Engineer: The target is a GDSL-like lipase/acylhydrolase from Fusobacterium: MYKVIMLGDSLINWNYKSSYINYGKNGYMTRDVLWLLDENKEIYGDIGILLVGVNDFFANMEFEKSKNYYAEIVKELEKRVKEIILISLLPTDKEIVNRKIELFNKWIKKNYSKNFLNLYLYFIDINLKMRVEYTTDGIHLNNKGYDLFNEILNKKVLELTLY

The starting antibody Fv is: VH: QVQLVQSGAEVKKPGASVKVSCKASGYTFTDGYIHWVRQAPGQGLEWMGYILPKNGDTKYAQNFQDRVTMTRDTSISTAYMELSRLRSDDTAVYYCARISIRVDSVGFAYWGQGTTVTVSS VL: DIVMSQSPSSLSASVGDRVTITCKSSQSLLHDYQELNALAWYQQKPGKSPKLLIYWGSSLASGVPDRFSGSGSGTDFTLTISSLQPEDFATYYCQQFRNGFTFGQGTKLEIK

Structure prediction before any mutation:
Amino acid sequence: MYKVIMLGDSLINWNYKSSYINYGKNGYMTRDVLWLLDENKEIYGDIGILLVGVNDFFANMEFEKSKNYYAEIVKELEKRVKEIILISLLPTDKEIVNRKIELFNKWIKKNYSKNFLNLYLYFIDINLKMRVEYTTDGIHLNNKGYDLFNEILNKKVLELTLY
Amino acid sequence: QVQLVQSGAEVKKPGASVKVSCKASGYTFTDGYIHWVRQAPGQGLEWMGYILPKNGDTKYAQNFQDRVTMTRDTSISTAYMELSRLRSDDTAVYYCARISIRVDSVGFAYWGQGTTVTVSS
Amino acid sequence: DIVMSQSPSSLSASVGDRVTITCKSSQSLLHDYQELNALAWYQQKPGKSPKLLIYWGSSLASGVPDRFSGSGSGTDFTLTISSLQPEDFATYYCQQFRNGFTFGQGTKLEIK
Repeated sequence: MYKVIMLGDSLINWNYKSSYINYGKNGYMTRDVLWLLDENKEIYGDIGILLVGVNDFFANMEFEKSKNYYAEIVKELEKRVKEIILISLLPTDKEIVNRKIELFNKWIKKNYSKNFLNLYLYFIDINLKMRVEYTTDGIHLNNKGYDLFNEILNKKVLELTLY
Repeated sequence: QVQLVQSGAEVKKPGASVKVSCKASGYTFTDGYIHWVRQAPGQGLEWMGYILPKNGDTKYAQNFQDRVTMTRDTSISTAYMELSRLRSDDTAVYYCARISIRVDSVGFAYWGQGTTVTVSS
Repeated sequence: DIVMSQSPSSLSASVGDRVTITCKSSQSLLHDYQELNALAWYQQKPGKSPKLLIYWGSSLASGVPDRFSGSGSGTDFTLTISSLQPEDFATYYCQQFRNGFTFGQGTKLEIK
């Protein structure tokens, strides 16, 4: 039996349709996920799923700090889980934030290509913003958005458990 | 199935205004942007702007910014494009368009049939 | 503004021919991500609305025959029709959506 854990912010926290163990917390930044892991040594599993970073940009955290905290989370997860899925940050309805997200996703893919799961492309509109039908407010997913999110994520989890 | 059905052909004098309608069906009207694209006779396609029916937010191409108004009526799933201070070079076919409802496509997959607007004295 | 230039402006070809149409942009259409080019291709027949062929530079739209393909990256893009059919004689447009929405001037493909 595989133990699947999820870590991140409100995007993870509100994914209540998923059956995975959910450590998502509203408003979490990369540094907060790292502190959660440092405070909670009992967090472990077979597969670890991470989606975090957009709140760093809303809080105007320096890009290098965000990368450093993210790298420390991954290093810590390597001690706690057998397989890591690093979910790309999703688009928002704000173009300037999306440019930062694209740069961060490029960095994640470059440094963690084996673990990277790119969801960004499924959620983007031709105007390069979050597709309206998947969001309540331009940042958070609605039910239709989570159905798509979980369809893709569950397929990736299944692939890792079959091999 | 997604359909965009536009209002009929119009003949206008220079200086007048025209308002073209685009009635959407086969999807939830508030779920996506409606774009407007025109094509002068024998010419290529020119993007004019978009509206988001959910809240009425618009973006206009620079060339049309001072003359175009895009609106919608969500109760009848209809978008409108109004072009004012018409000139003879505004003679064109006007299209509404939107992206595919399929998750893997972002191009303009759905187009209205076009509305011919003729501006002549 | 990103300017889109197509070449040639027109061409004549026979059924069964392989045809290429090029499109150049004044700025890179590649996302910072380097996986996606914000480029689409459309087919338009006289008196008809445009029909989407290709999005993201190379992804084939639903219902489009696989004789159509898109290639290229950054600023240089190509639409290829591997074996022309009678229904392929039309005008073809590229369109960028990296920043705003701009169409190329079109390429008219005529029967020889």

Where do they meet?

Analyst: Across target helices and loops, mainly from Glu102 to Leu148. The heavy chain (HC) covers target Ile126 and Arg131 to Glu133, while the first light-chain (LC) CDR loop lies against target Glu102, Lys106 and Leu121. Numbering is sequential along each chain. All structures and binding effects here are computed, not measured.

Engineer: True or false: changing HC Asp31 to Ile favors binding.

Analyst: False; it is predicted to disfavor binding. This CDR-H1 aspartate rests against target Glu133. With Ile there is no reliable pose, perhaps because a branched hydrocarbon suits this polar spot poorly.

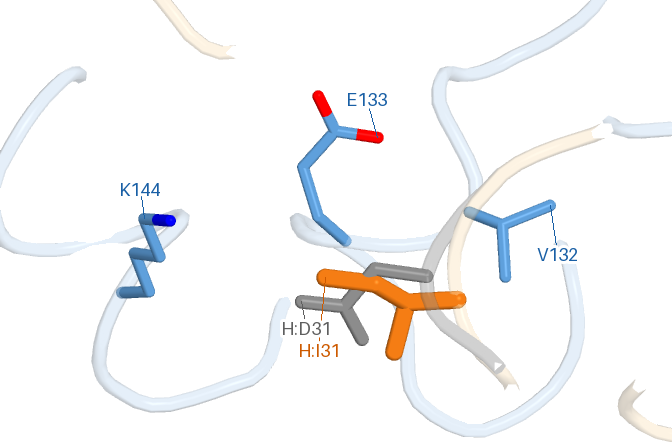
HC Asp31 to Ile near target Val132, Glu133 and Lys144, with the old side chain gray, the new one orange and target residues blue. The close-ups each come from a single predicted structure, whose polar contacts are dashed; the text goes by what most predictions agree on, which may be fewer bonds.

Engineer: What do you expect from HC Asp31 to Asn, Val103 to Leu and Val106 to Ser together?

Analyst: Diminished binding is predicted. The two CDR-H3 valines touch target Leu148 and Ile126, respectively. Leu adds bulk and Ser gives up hydrophobic surface, but the variant's placement is uncertain, and none of the three changes can be blamed alone.

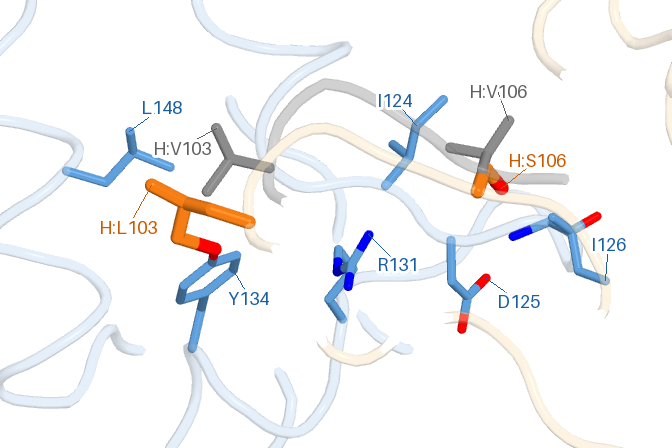
HC Val103 to Leu and Val106 to Ser near target Ile126, Arg131 and Leu148.

Engineer: How does binding shift with HC Asp31 to Asn, Ile101 to Val and Val106 to Glu?

Analyst: It shifts downward in the prediction, with no dependable pose. HC Ile101 only grazes target Arg131, whereas Glu would put a charge where HC Val106 meets hydrophobic target Ile126. That is a plausible cost, though the changes are not separated.

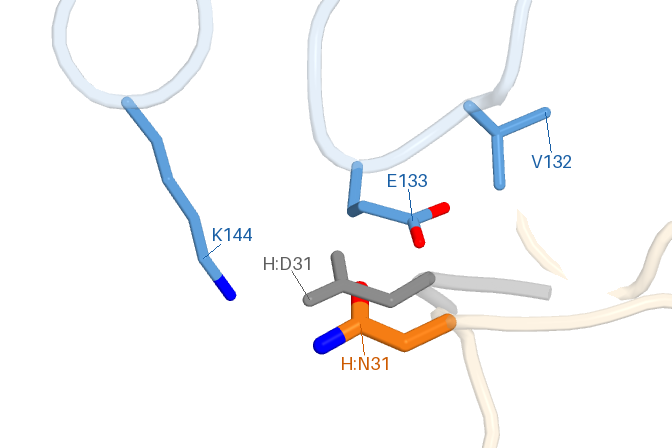
HC Asp31 to Asn near target Val132, Glu133 and Lys144.

Engineer: Does HC Tyr33 to Ser leave binding unaffected?

Analyst: No, predicted binding drops. The CDR-H1 tyrosine only brushes target Asp125, Asn127 and Val132, yet with Ser the complex becomes uncertain. Such light contacts explain little; the ring may support neighboring binder loops.

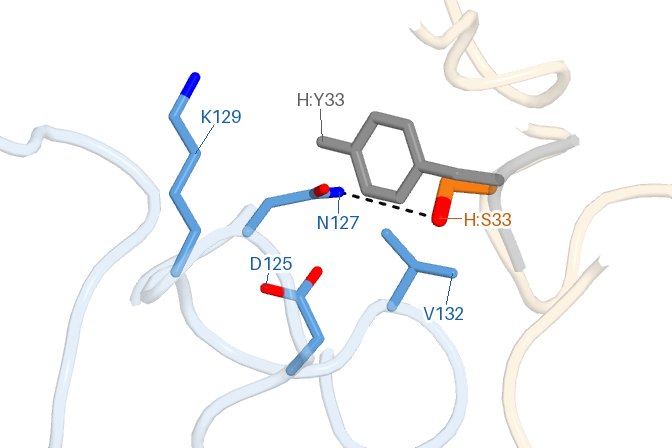
HC Tyr33 to Ser near target Asp125, Asn127 and Val132.

Engineer: Should I worry about HC Ser100 to Arg?

Analyst: Yes, binding is predicted to worsen. This CDR-H3 serine makes a backbone hydrogen bond with target Arg131. The variant has no trustworthy pose, possibly because a second arginine crowds the loop and repels the first.

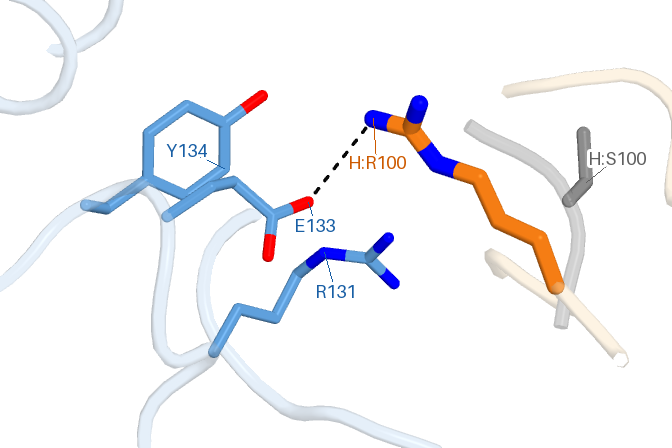
HC Ser100 to Arg near target Arg131, Glu133 and Tyr134.

Engineer: Is HC Leu52 to Arg likely to strengthen binding?

Analyst: No, it is expected to weaken it. This CDR-H2 leucine makes a hydrophobic contact with target Val132. A long, charged side chain is probably a poor substitute, although its own contacts cannot be assigned.

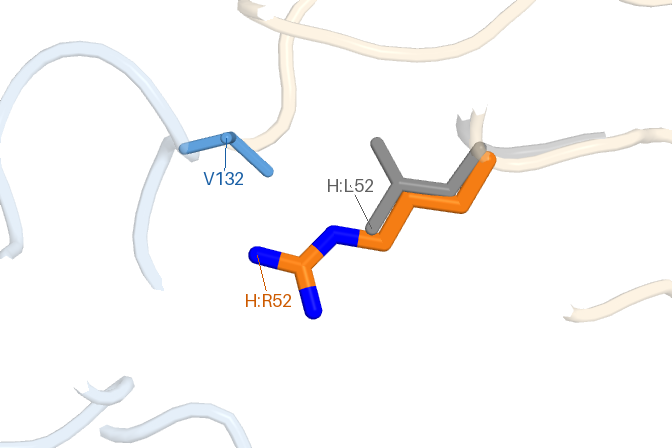
HC Leu52 to Arg near target Val132, with the variant laid onto the earlier design's pose.

Engineer: True or false: HC Asp31 to Lys favors binding.

Analyst: False; modelled binding is weaker. Lys might seem a natural partner for target Glu133, but no convincing arrangement emerges. A nearby opposite charge does not guarantee a salt bridge.

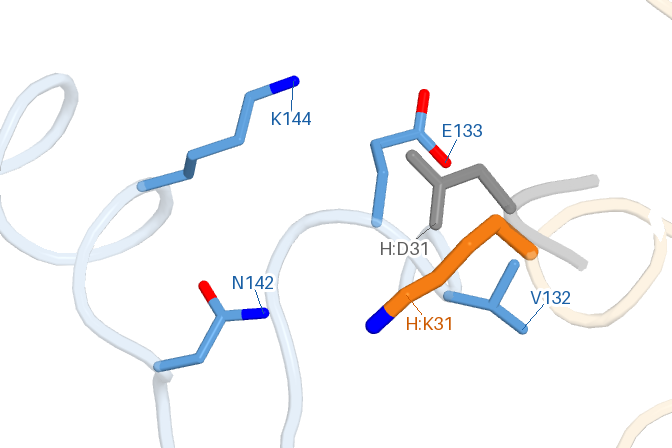
HC Asp31 to Lys near target Glu133, Asn142 and Lys144.

Engineer: What is the expected outcome of HC Tyr50 to His?

Analyst: Binding is expected to diminish. This CDR-H2 tyrosine skims target Asn127 and Lys129, and the smaller, more polar His leaves the docking unresolved. Those faint contacts do not explain the loss.

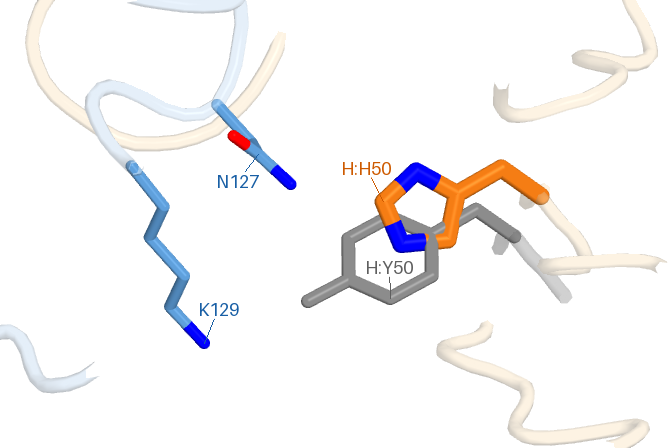
HC Tyr50 to His near target Asn127 and Lys129.

Engineer: How does binding shift, if at all, with HC Asp31 to Met?

Analyst: Downward, by prediction, with no secure pose to show what replaces the contact with target Glu133. Ile, Lys and Met all lose here, suggesting that a short, polar or acidic side chain suits this loop.

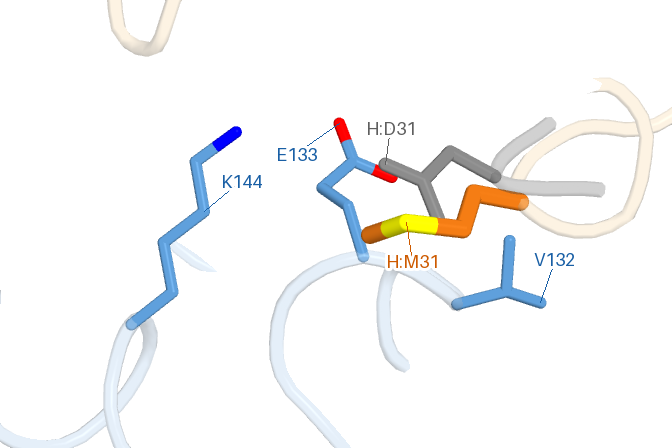
HC Asp31 to Met near target Val132, Glu133 and Lys144.

Engineer: Is binding unaffected by combining HC Ile101 to Thr, HC Val103 to Asn and LC Phe97 to Leu?

Analyst: No, computed binding falls, and the pose is unreliable. The HC changes put polar groups near target Arg131 and Leu148, while the LC change removes a ring from target Ile126 and Leu128. Lost hydrophobic packing could be responsible, but each change's share is unknown.

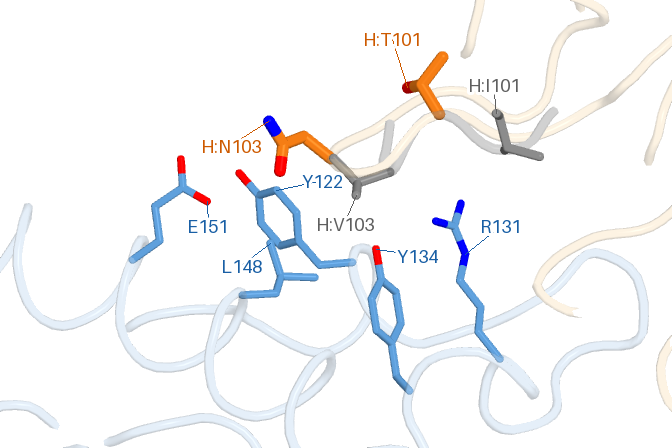
HC Val103 to Asn and Ile101 to Thr near target Tyr122, Arg131 and Leu148.

Engineer: Is HC Ile101 to Asp any cause for concern?

Analyst: Yes, binding is predicted to worsen, so the starting design remains the current lead. Ile hardly reaches target Arg131, and Asp yields no credible pose pairing with it. The contacts offer no clear reason; Ile may help shape CDR-H3.

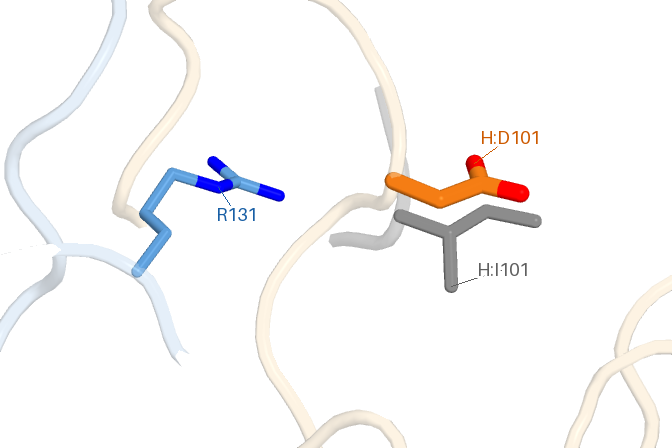
HC Ile101 to Asp near target Arg131.

Engineer: Is LC Tyr33 to Phe likely to strengthen binding?

Analyst: Yes, the predicted gain is large, and this variant becomes the current lead. The CDR-L1 tyrosine lies against target Asn105, Lys106, Phe116 and Asn118, hydrogen bonding to the last. Phe gives up that bond, keeps those neighbors and adds target Glu102 and Tyr120. Without its hydroxyl, the ring probably seats more snugly. Elsewhere, HC Val106 gains contact with target Ile124, and LC Arg98 no longer sits close to the like charge of target Arg99.

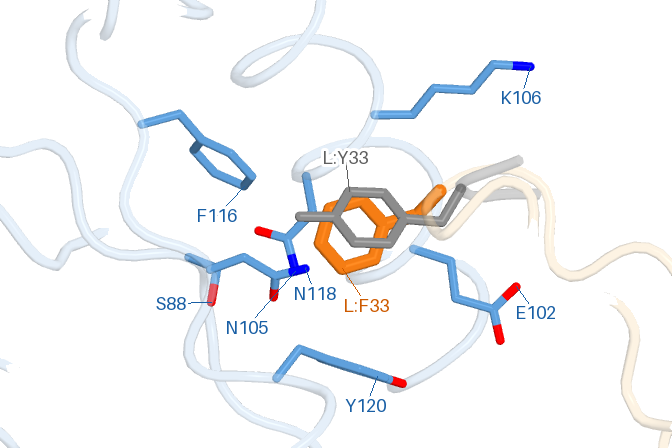
LC Tyr33 to Phe near target Glu102, Asn105, Lys106, Phe116, Asn118 and Tyr120.

Engineer: True or false: adding HC Asp104 to Ala to the current lead favors binding.

Analyst: True, by a wide predicted margin, and the change is carried forward. This CDR-H3 aspartate has no steady target partner, whereas Ala nestles against target Tyr122. A methyl group can approach a ring without the cost of stripping water from a charge, which may explain the gain. HC Tyr33 also settles against target Asn127, and LC Asp32 forms a salt bridge with target Lys106. In exchange, HC Ile99 loses contact with target Asp125, as do LC Leu36 and Trp56 with target Leu121.

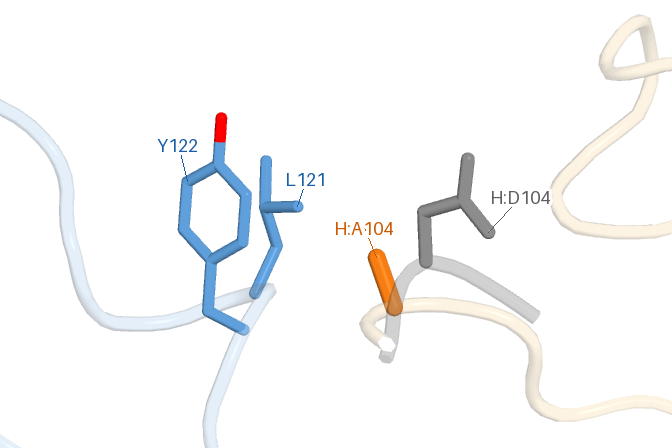
HC Asp104 to Ala near target Leu121 and Tyr122.

Engineer: What do you expect from LC Phe97 to Leu as the only change to the current lead?

Analyst: Sharply diminished binding is predicted, so Phe stays. Its CDR-L3 ring covers target Ile126 and Leu128, and with Leu the antibody cannot be placed confidently. Since Leu is also hydrophobic, the ring's size and flat shape seem to matter.

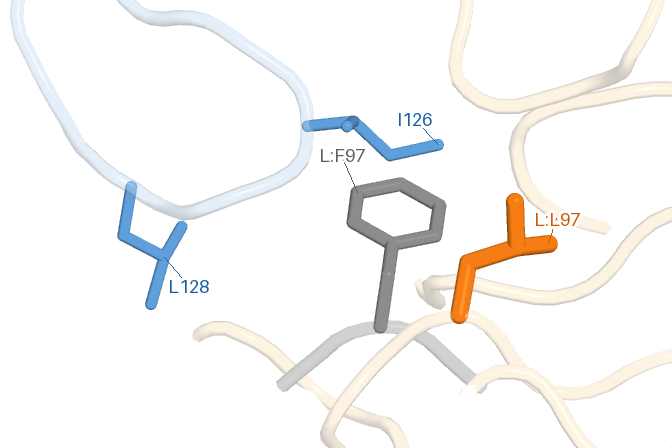
LC Phe97 to Leu near target Ile126 and Leu128.

Engineer: How does binding shift with HC Lys54 to Arg, LC Gln34 to Leu and LC Arg98 to Lys?

Analyst: It shifts upward in the prediction, and all three join the current lead. HC Lys54 only grazes target Val132, Thr135 and Thr136. Arg, with more hydrogen-bond donors, bonds to the backbone of target Val132 and Thr135 and leans on that valine. LC Gln34 touches target Leu121, while Leu reaches target Tyr120 too, plausibly suiting that hydrophobic patch. LC Arg98 has a salt bridge with target Glu102, which Lys gives up, merely brushing target Leu128. LC Leu36 and Trp56 regain target Leu121. No single change can take the credit.

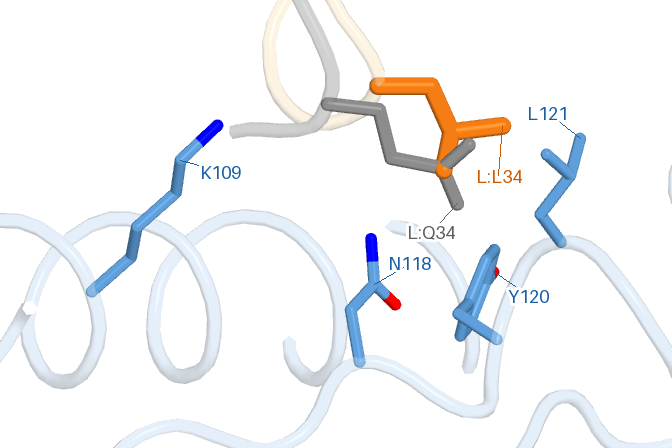
LC Gln34 to Leu near target Lys109, Asn118, Tyr120 and Leu121.

Engineer: Which design ranks best overall?

Analyst: That variant, predicted to bind far better than the start. It carries HC Arg54 and Ala104 with LC Phe33, Leu34 and Lys98: VH: QVQLVQSGAEVKKPGASVKVSCKASGYTFTDGYIHWVRQAPGQGLEWMGYILPRNGDTKYAQNFQDRVTMTRDTSISTAYMELSRLRSDDTAVYYCARISIRVASVGFAYWGQGTTVTVSS VL: DIVMSQSPSSLSASVGDRVTITCKSSQSLLHDFLELNALAWYQQKPGKSPKLLIYWGSSLASGVPDRFSGSGSGTDFTLTISSLQPEDFATYYCQQFKNGFTFGQGTKLEIK

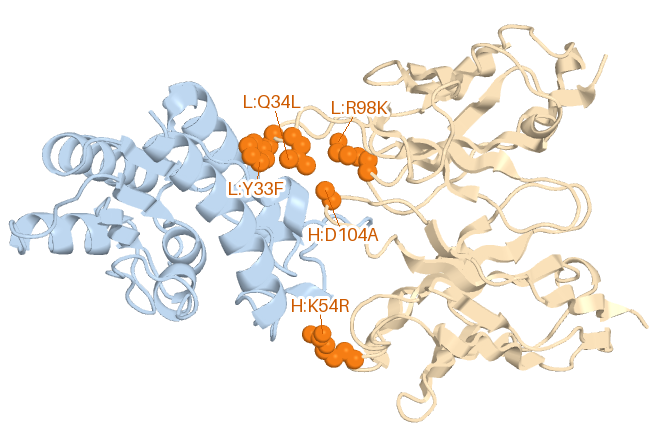
The whole final complex, with the target pale blue, the binder pale orange and side chains that differ from the start as orange spheres.

Engineer: What does this target want from a binder?

Analyst: The predictions most clearly favor well-fitted nonpolar side chains: LC Phe33 against target Phe116 and Tyr120, HC Ala104 against target Tyr122, and LC Phe97 against target Ile126. HC Ile99, Val106 and Phe108 and LC Phe101 also surround that isoleucine, while HC Leu52 covers target Val132 and HC Val103 meets target Leu148.

Polar contacts complete the modelled interface. HC Ser100, Arg102 and Ser105 make backbone hydrogen bonds with target Arg131, HC Asp31 pairs backbones with target Glu133, and acidic LC Asp32 and Glu35 meet target Lys106 and Lys109. HC Arg54, LC Leu34 and LC Lys98 are favored only as a set.

The predictions advise against Ile, Lys or Met at HC position 31, Arg at HC 52 or 100, and Asp at HC 101 or 104. They also favor keeping the rings of LC Phe97, HC Tyr33 and HC Tyr50, even where contact with the target looks slight.